The target surface covered by this binder is made mostly of loops, with exposed hydrophobic side chains lying among charged and polar ones. The target is a DUF192 domain-containing protein from a Dehalococcoidia bacterium, and the binder is an 87-residue minibinder. All complexes here are modelled, and every binding outcome is a prediction drawn from them rather than a measurement.

Target sequence: MLPITQLTVTSADGESSVTLTVEIANRSDQRQRGLMFRESMDELAGMLFVFPGDRSGGFWMRNTLIPLDIAYLGADGTVLEIVHGVPLSLDILTPTQPYRYTLEVNGGWFERQGLGVGDVVAIPAGVEAR

Starting binder: GNPESEYNVLTIVLTPEEAAALQAIYVQHFAGYPPLGPEELAKLRAIRRKFKRALKKAKDDPEKRAEIKENIKVLRRLIKKVEKALQ

A model of the two together, with the target as the first chain:
Amino acid sequence: MLPITQLTVTSADGESSVTLTVEIANRSDQRQRGLMFRESMDELAGMLFVFPGDRSGGFWMRNTLIPLDIAYLGADGTVLEIVHGVPLSLDILTPTQPYRYTLEVNGGWFERQGLGVGDVVAIPAGVEAR
Amino acid sequence: GNPESEYNVLTIVLTPEEAAALQAIYVQHFAGYPPLGPEELAKLRAIRRKFKRALKKAKDDPEKRAEIKENIKVLRRLIKKVEKALQ
Repeated sequence: MLPITQLTVTSADGESSVTLTVEIANRSDQRQRGLMFRESMDELAGMLFVFPGDRSGGFWMRNTLIPLDIAYLGADGTVLEIVHGVPLSLDILTPTQPYRYTLEVNGGWFERQGLGVGDVVAIPAGVEAR
Repeated sequence: GNPESEYNVLTIVLTPEEAAALQAIYVQHFAGYPPLGPEELAKLRAIRRKFKRALKKAKDDPEKRAEIKENIKVLRRLIKKVEKALQ
């Protein structure tokens, strides 16, 4: 099964933070499957996608029923862009700049937590793509 | 997820109305308001029927059939959760 870790997202002003429990997708097959075929996900759960280097390719909602917020993160964990995944859409949700990680959480999660672009995800040490 | 491999395997695409209905069900689940009702259950069952019809149309494509079957299983589990919430 996928590794699981805790992941803290902190507002840019440092005034608030939220801790998620995330599965880590650090192999190509894990990244391709993502959250496919899940009927639900806890509010403070998610998936962190880890790439071997910066990339520009987008994400899609193939076989994914859970609406998602898809956050593209820089190598330092900064939230660069958030896109919203529509259930089962085959649209490629391409970000406007290169990223190192993607964080997927329940749709609307960032808004509900008062978090967004510019906030920082604390990437755990030793999280590497394989 | 991330589309790093072939795109030749197609899955069922929802209409905007169907996607919005499913999204509304998830919003109600997280917000706790309004409570789920029989209308939401009916929408889920209609989406499951769409997948069952697509399964019949995919007779000659084992990979597509396997994906459709897995989505039907997920929809069945979600329907059970909504049925339980209505009791």

Each variant carries several binder mutations, which share responsibility for its outcome. It is compared with the baseline, the best design so far.

Problem: What verdict would you give arginine in place of Glu4, phenylalanine in place of Gln23 and aspartate in place of Glu70?

Solution: Unfavourable; predicted binding goes down. In the baseline, Glu4 in the binder's opening loop hydrogen-bonds to target Ser28, Gln23 in helix 1 rests on target Pro67 and Pro87, and Glu70 in helix 3 lies against target Phe37. The variant cannot be placed reliably, so its contacts are unknown. Charge reversal, added bulk or shorter reach could each be responsible.

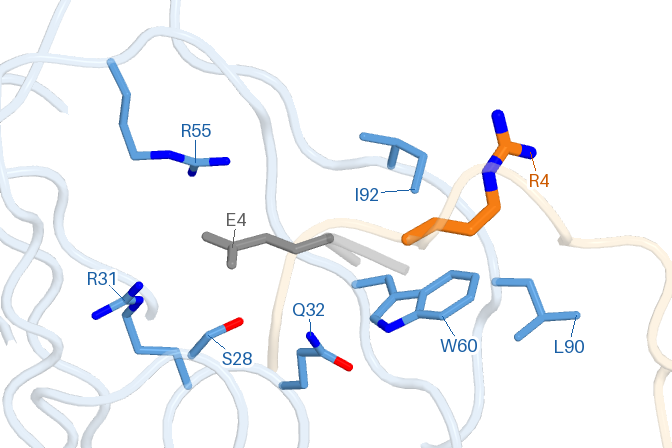
Arginine in place of Glu4, overlaid on the baseline pose near target Ser28, Arg31 and Gln32, with the old side chain gray, the new one orange and target residues blue. The close-ups each come from a single predicted structure, whose polar contacts are dashed; some don't hold up in repeat predictions, and the text doesn't count them.

Problem: With aspartate in place of Asn71 and glutamine in place of both Arg77 and Lys81, how does the binder compare with the baseline?

Solution: It is predicted to bind worse. In helix 3, Asn71 touches target Phe37 and hydrogen-bonds to target Asn63, while Arg77 and Lys81 form salt bridges with target Glu39. No dependable pose emerges, but glutamine cannot form those bridges, and aspartate lacks asparagine's hydrogen-bond donor.

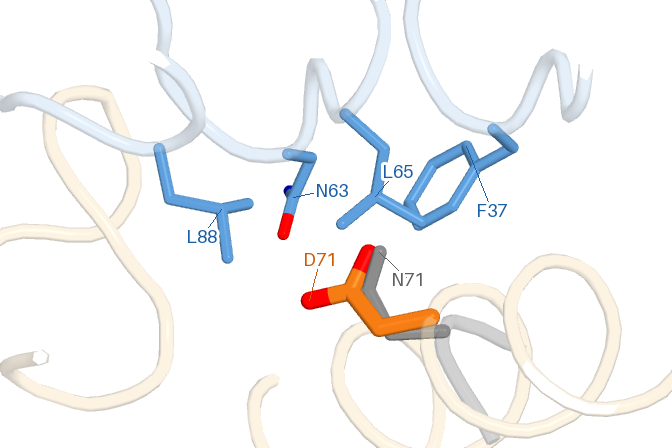
Aspartate in place of Asn71, overlaid on the baseline pose near target Phe37, Asn63 and Leu65.

Problem: How do proline in place of Tyr7, isoleucine in place of Ala19 and methionine in place of Glu70 change affinity?

Solution: They are predicted to raise it greatly, and this variant becomes the baseline. Ile19 in helix 1 settles against target Val86, which alanine only grazed. Met70 keeps the contact with target Phe37, and an uncharged, flexible chain probably suits that ring better. In the opening loop, Pro7 gives up tyrosine's contact with target Trp60, binder Val9 takes it over, and binder Gly1 and Asn2 lose their hydrogen bonds to the target backbone.

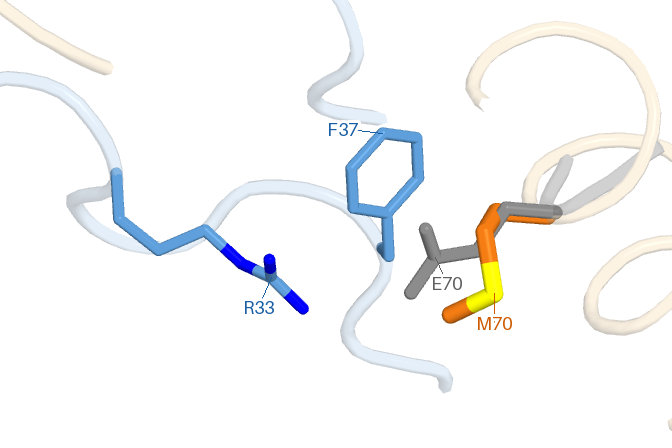
Methionine in place of Glu70, with target Arg33 and Phe37.

Problem: How would you judge tyrosine in place of Pro7, glutamate in place of Ile12 and glycine in place of Arg76?

Solution: Neutral; predicted binding is about flat, so the baseline stays. The pose shifts, and Tyr7 makes a backbone hydrogen bond to target Arg62. Glu12 loses isoleucine's faint loop contact with target Leu88, and position 76 in helix 3 has no lasting contact either way. Pro7 thus seems dispensable.

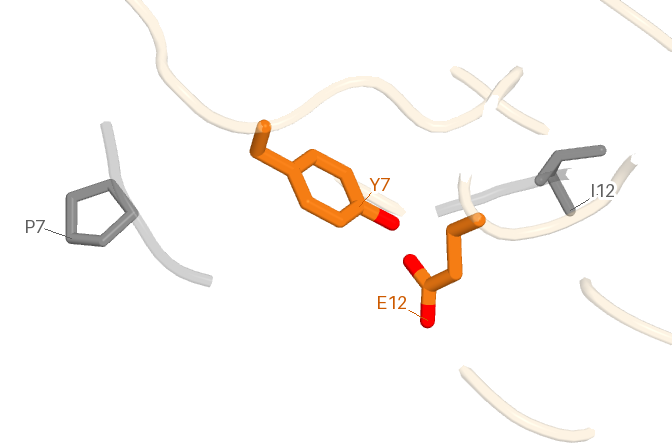
Tyrosine in place of Pro7 and glutamate in place of Ile12, with the old binder overlaid on the new pose.

Problem: Given glycine in place of Pro3, valine in place of Ile12 and tyrosine in place of Met70, how does binding compare?

Solution: It is predicted to be far worse, and the model finds no trustworthy pose. In the baseline, Pro3 nestles among target Arg31, Phe49, Phe51 and Phe59. Glycine would remove that nonpolar ring and loosen the loop, while Tyr70 may be too bulky beside target Phe37. Val12 trims a marginal contact.

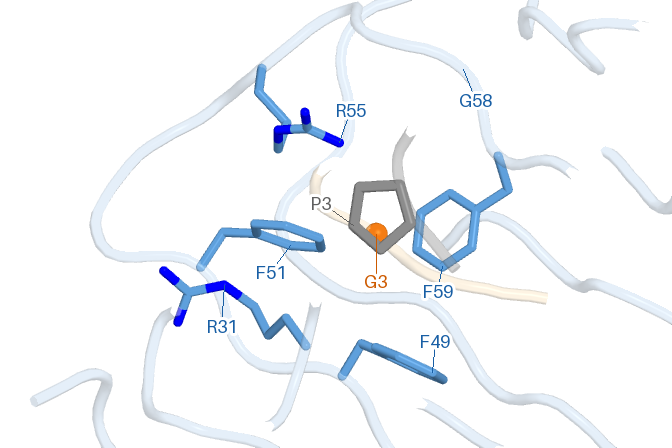
Glycine in place of Pro3, with target Arg31, Phe49, Phe51 and Phe59.

Problem: What happens to affinity with tyrosine in place of both Pro3 and Glu6, and leucine in place of Gln23?

Solution: It is expected to fall sharply. Tyr3 leaves proline's aromatic niche and only brushes target Gln32 and Trp60. Tyr6 trades a faint touch on target Trp60 for contact with Arg62, and Leu23 adds target Pro87 to Pro67. Losing the niche plausibly outweighs these gains.

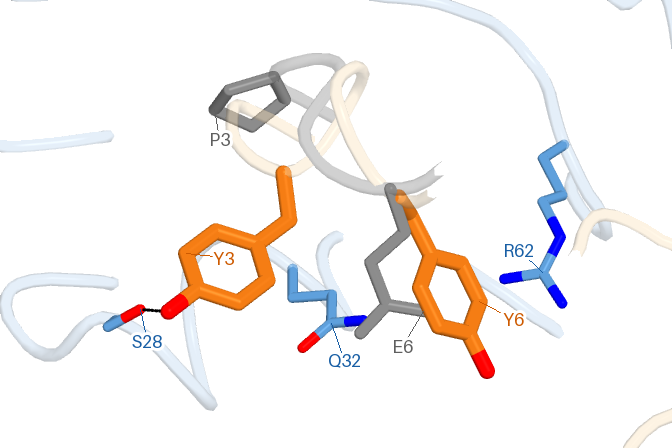
Tyrosine in place of Pro3 and Glu6 near target Ser28, Gln32 and Arg62, with the old binder overlaid on the new pose.

Problem: What is your verdict on alanine in place of Pro3, arginine in place of Glu4 and alanine in place of Glu67?

Solution: Strongly unfavourable; predicted binding drops, with no reliable placement. Pro3 is again lost, and the baseline's Glu4 lies against target Trp60 and Ile92. In helix 3, Glu67 forms a salt bridge with target Arg62 and a hydrogen bond with Asn63, neither of which alanine's side chain can supply.

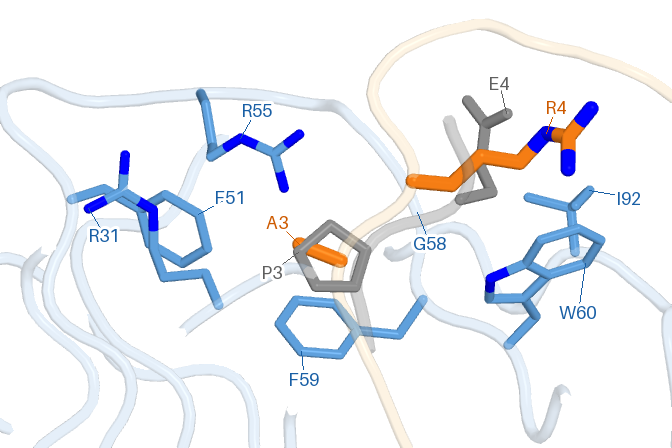
Alanine in place of Pro3 and arginine in place of Glu4, with target Arg31, Phe59, Trp60 and Ile92.

Problem: Following phenylalanine in place of Leu10, valine in place of Thr11 and leucine in place of Phe30, where does the binder stand?

Solution: It is predicted to bind comparably, and the baseline is kept. Loop positions 10 and 11 both loosen their contact with target Leu90. Just past helix 1, Leu30 meets target Glu43 and Asn106 as phenylalanine did, suggesting that no ring is needed there.

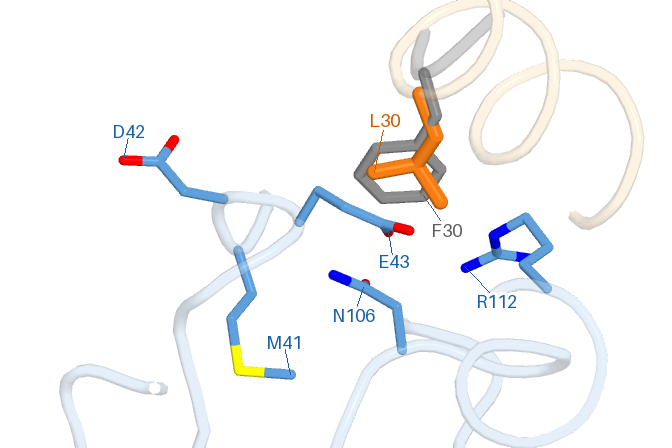
Leucine in place of Phe30, with target Glu43, Asn106 and Arg112.

Problem: How do lysine in place of Met70, tyrosine in place of Asn71 and glutamine in place of Val74 affect affinity?

Solution: They probably lower it greatly, and the pose becomes uncertain. All three original helix 3 residues touch target Phe37, and Val74 also reaches target Glu39 and Leu65. Adding charge, bulk and polarity together likely spoils this close, largely nonpolar fit.

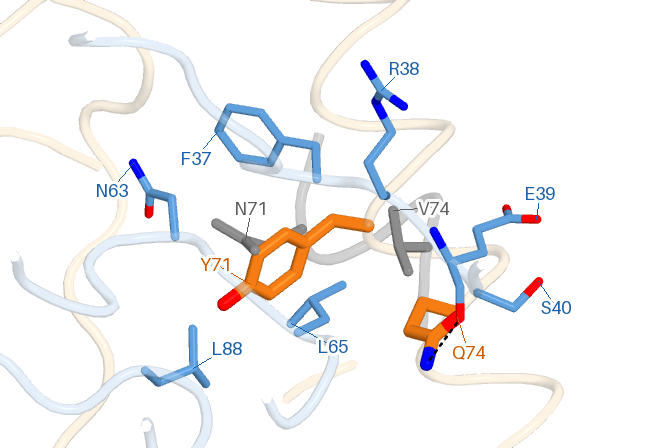
Glutamine in place of Val74 and tyrosine in place of Asn71, with target Phe37, Glu39, Asn63 and Leu65.

Problem: How would you rate tryptophan in place of Leu14, serine in place of Leu75 and arginine in place of Lys81?

Solution: Very unfavourable; predicted binding falls steeply. The pose shifts, and loop position 14 moves from target Leu88 to Phe37. In helix 3, Ser75 loses leucine's contact with target Leu65, and Arg81 loses the salt bridge to target Glu39 despite keeping its charge. The leucines may help hold the binder in register.

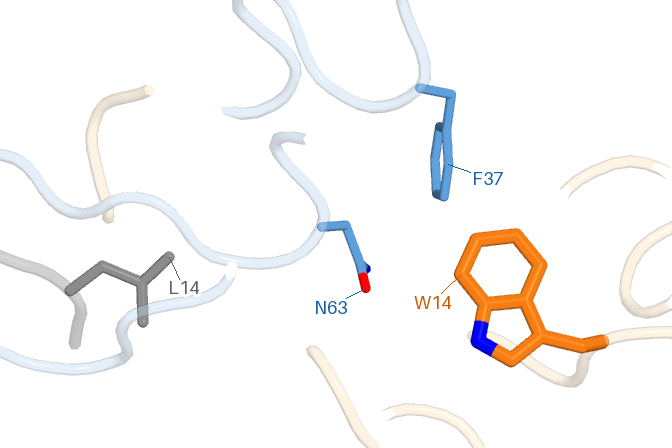
Tryptophan in place of Leu14 near target Phe37 and Asn63, with the old binder overlaid on the new pose.

Problem: With tyrosine in place of Glu6, tryptophan in place of Tyr26 and alanine in place of Val74, how does the binder fare?

Solution: It is predicted to bind worse. In helix 1, Tyr26 hydrogen-bonds to the backbone of target Glu39 and touches Ser40, Ile66 and Pro67, whereas Trp26 retains only Ser40. Ala74 keeps target Phe37 but loses Glu39 and Leu65, and Tyr6 only skims the target. Thinner packing is the likely cost.

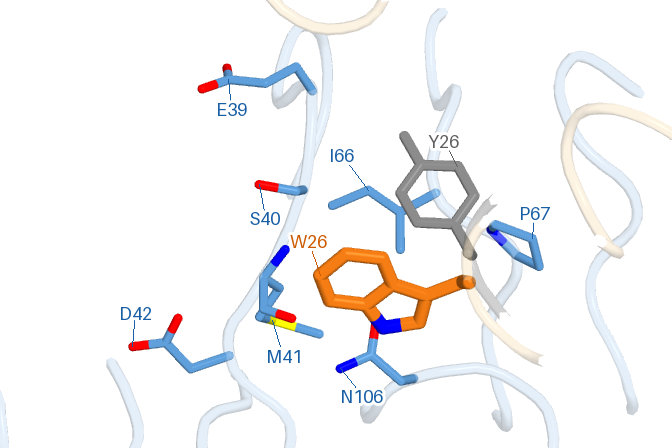
Tryptophan in place of Tyr26, with target Glu39, Ser40, Ile66 and Pro67.

Problem: What do valine in place of Tyr26, methionine in place of Phe30 and glutamine in place of Leu78 do to affinity?

Solution: They probably raise it, and this variant becomes the baseline. Val26 fits against target Pro67 and Asn106, and Met30 lies along target Glu43 and Arg112. In helix 3, Gln78 keeps leucine's contact with target Glu39 and hydrogen-bonds to its backbone, apparently taking over from Tyr26. Binder Gln23 gains a hydrogen bond to the backbone of target Gly107, perhaps because smaller neighbours let helix 1 settle.

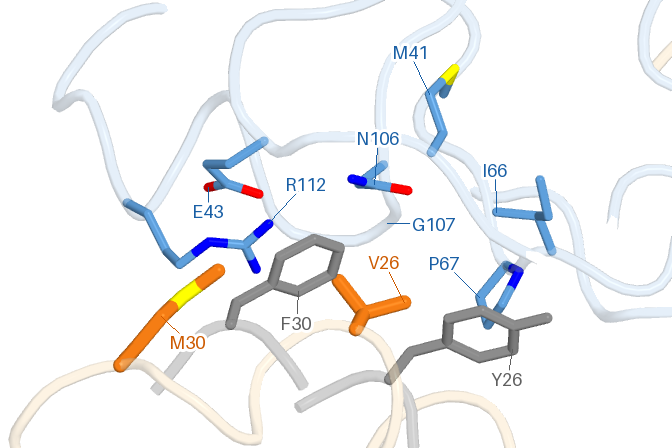
Valine in place of Tyr26 and methionine in place of Phe30, with target Glu43, Pro67, Asn106 and Arg112.

Problem: What verdict suits phenylalanine in place of Leu22, serine in place of Glu67 and alanine in place of Val74?

Solution: Strongly unfavourable; predicted binding goes down, and no convincing complex forms. Leu22 in helix 1 sits against target Pro67 and Pro87, where a ring may not fit. Ser67 cannot form the salt bridge to target Arg62, and Ala74 offers less surface to target Leu65.

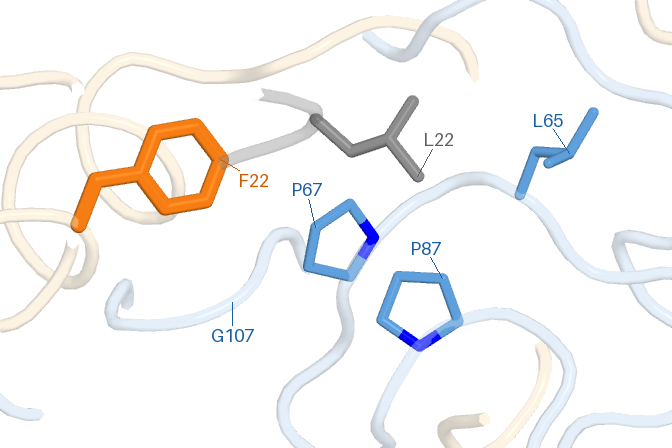
Phenylalanine in place of Leu22, overlaid on the baseline pose near target Leu65, Pro67 and Pro87.

Problem: After glutamate in place of Asn2 and tyrosine in place of both Glu4 and Asn71, how does binding compare with the baseline?

Solution: It is predicted to be far worse. Two previously loose loop positions do engage: Glu2 forms salt bridges with target Arg31 and Arg55, and Tyr4 contacts target Gln32, Met36, Trp60 and Arg62. However, Tyr71 loses the contact with target Phe37 and the hydrogen bond to Asn63. The pose shifts, and binder Ile12 and Leu14 leave target Leu88. New contacts at the tip apparently cannot repay a disturbed centre.

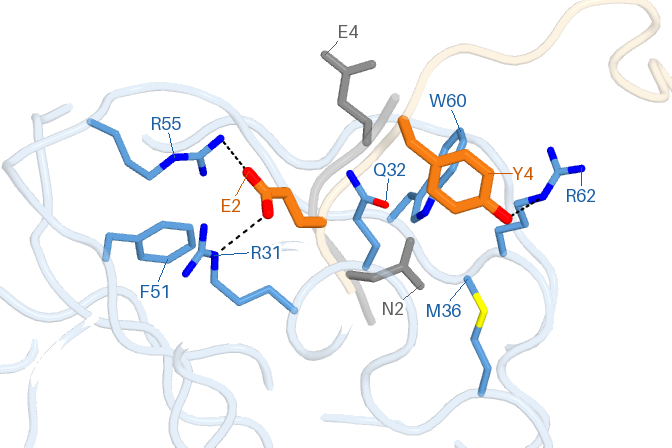
Glutamate in place of Asn2 and tyrosine in place of Glu4, with target Arg31, Gln32, Arg55, Trp60 and Arg62.

Problem: How does affinity respond to glutamate in place of both Gly1 and Asn2, with tyrosine in place of Asn71?

Solution: It probably drops greatly, and the placement is unreliable. Gly1 and Asn2 only skim the target around Phe59 and Trp60, so their contacts explain little. Tyr71 is a reasonable suspect, since every variant carrying it fares poorly, though it is never tested alone.

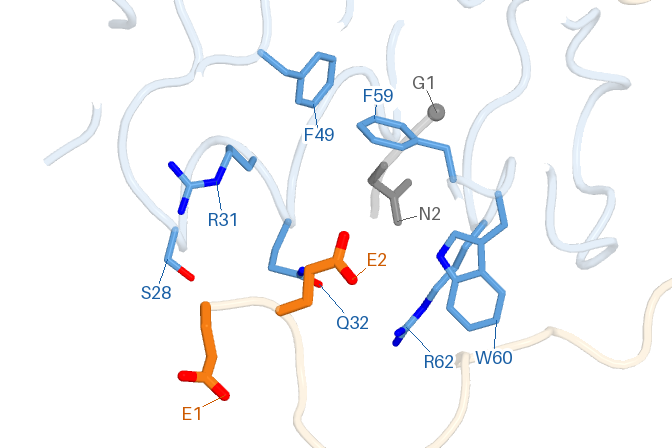
Glutamate in place of Gly1 and Asn2, overlaid on the baseline pose near target Arg31, Phe59 and Trp60.

Problem: How would you judge valine in place of both Thr11 and Leu14, with proline in place of Leu22?

Solution: Very unfavourable; predicted binding falls, with no credible pose. Thr11 only grazes target Leu90, and valine was tolerated there earlier. More likely, Val14 falls short of target Leu88, or Pro22 distorts helix 1 where it meets target Pro67 and Pro87.

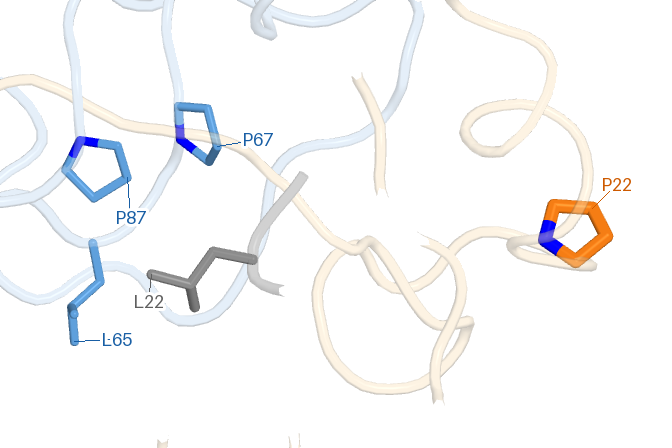
Proline in place of Leu22, overlaid on the baseline pose near target Leu65, Pro67 and Pro87.

The best design overall carries Pro7, Ile19, Val26, Met30, Met70 and Gln78. Its interface is modelled with confidence, and it is predicted to bind far better than the start.

Final binder: GNPESEPNVLTIVLTPEEIAALQAIVVQHMAGYPPLGPEELAKLRAIRRKFKRALKKAKDDPEKRAEIKMNIKVLRRQIKKVEKALQ

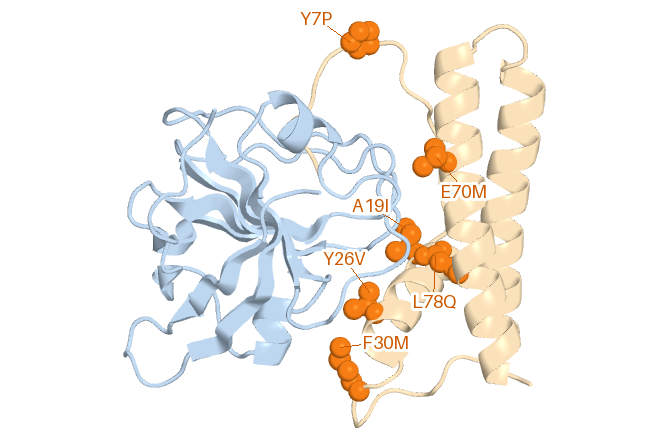
The final complex, with the target pale blue, the binder pale orange and side chains that differ from the start as orange spheres.

The predictions favour medium-sized nonpolar side chains over the target's hydrophobic loops, although no single mutation is isolated. Binder Met70, Val74 and Leu75 cover target Phe37 and Leu65. Binder Leu14, Ile19, Leu22 and Val26 cover target Leu88, Val86, Pro87 and Pro67, and binder Pro3 meets target Phe59.

Around these, the models favour matched polar partners: binder Glu67 for target Arg62, a compact Asn71 for target Asn63, and Gln78 and Lys81 for the backbone and charge of target Glu39. Binder positions 7, 10, 11, 30 and 76 appear more forgiving. The predictions argue against replacing Pro3, putting bulky rings at binder positions 14, 22, 70 or 71, shrinking Val74 or Leu75, removing the salt bridges, or placing proline within helix 1.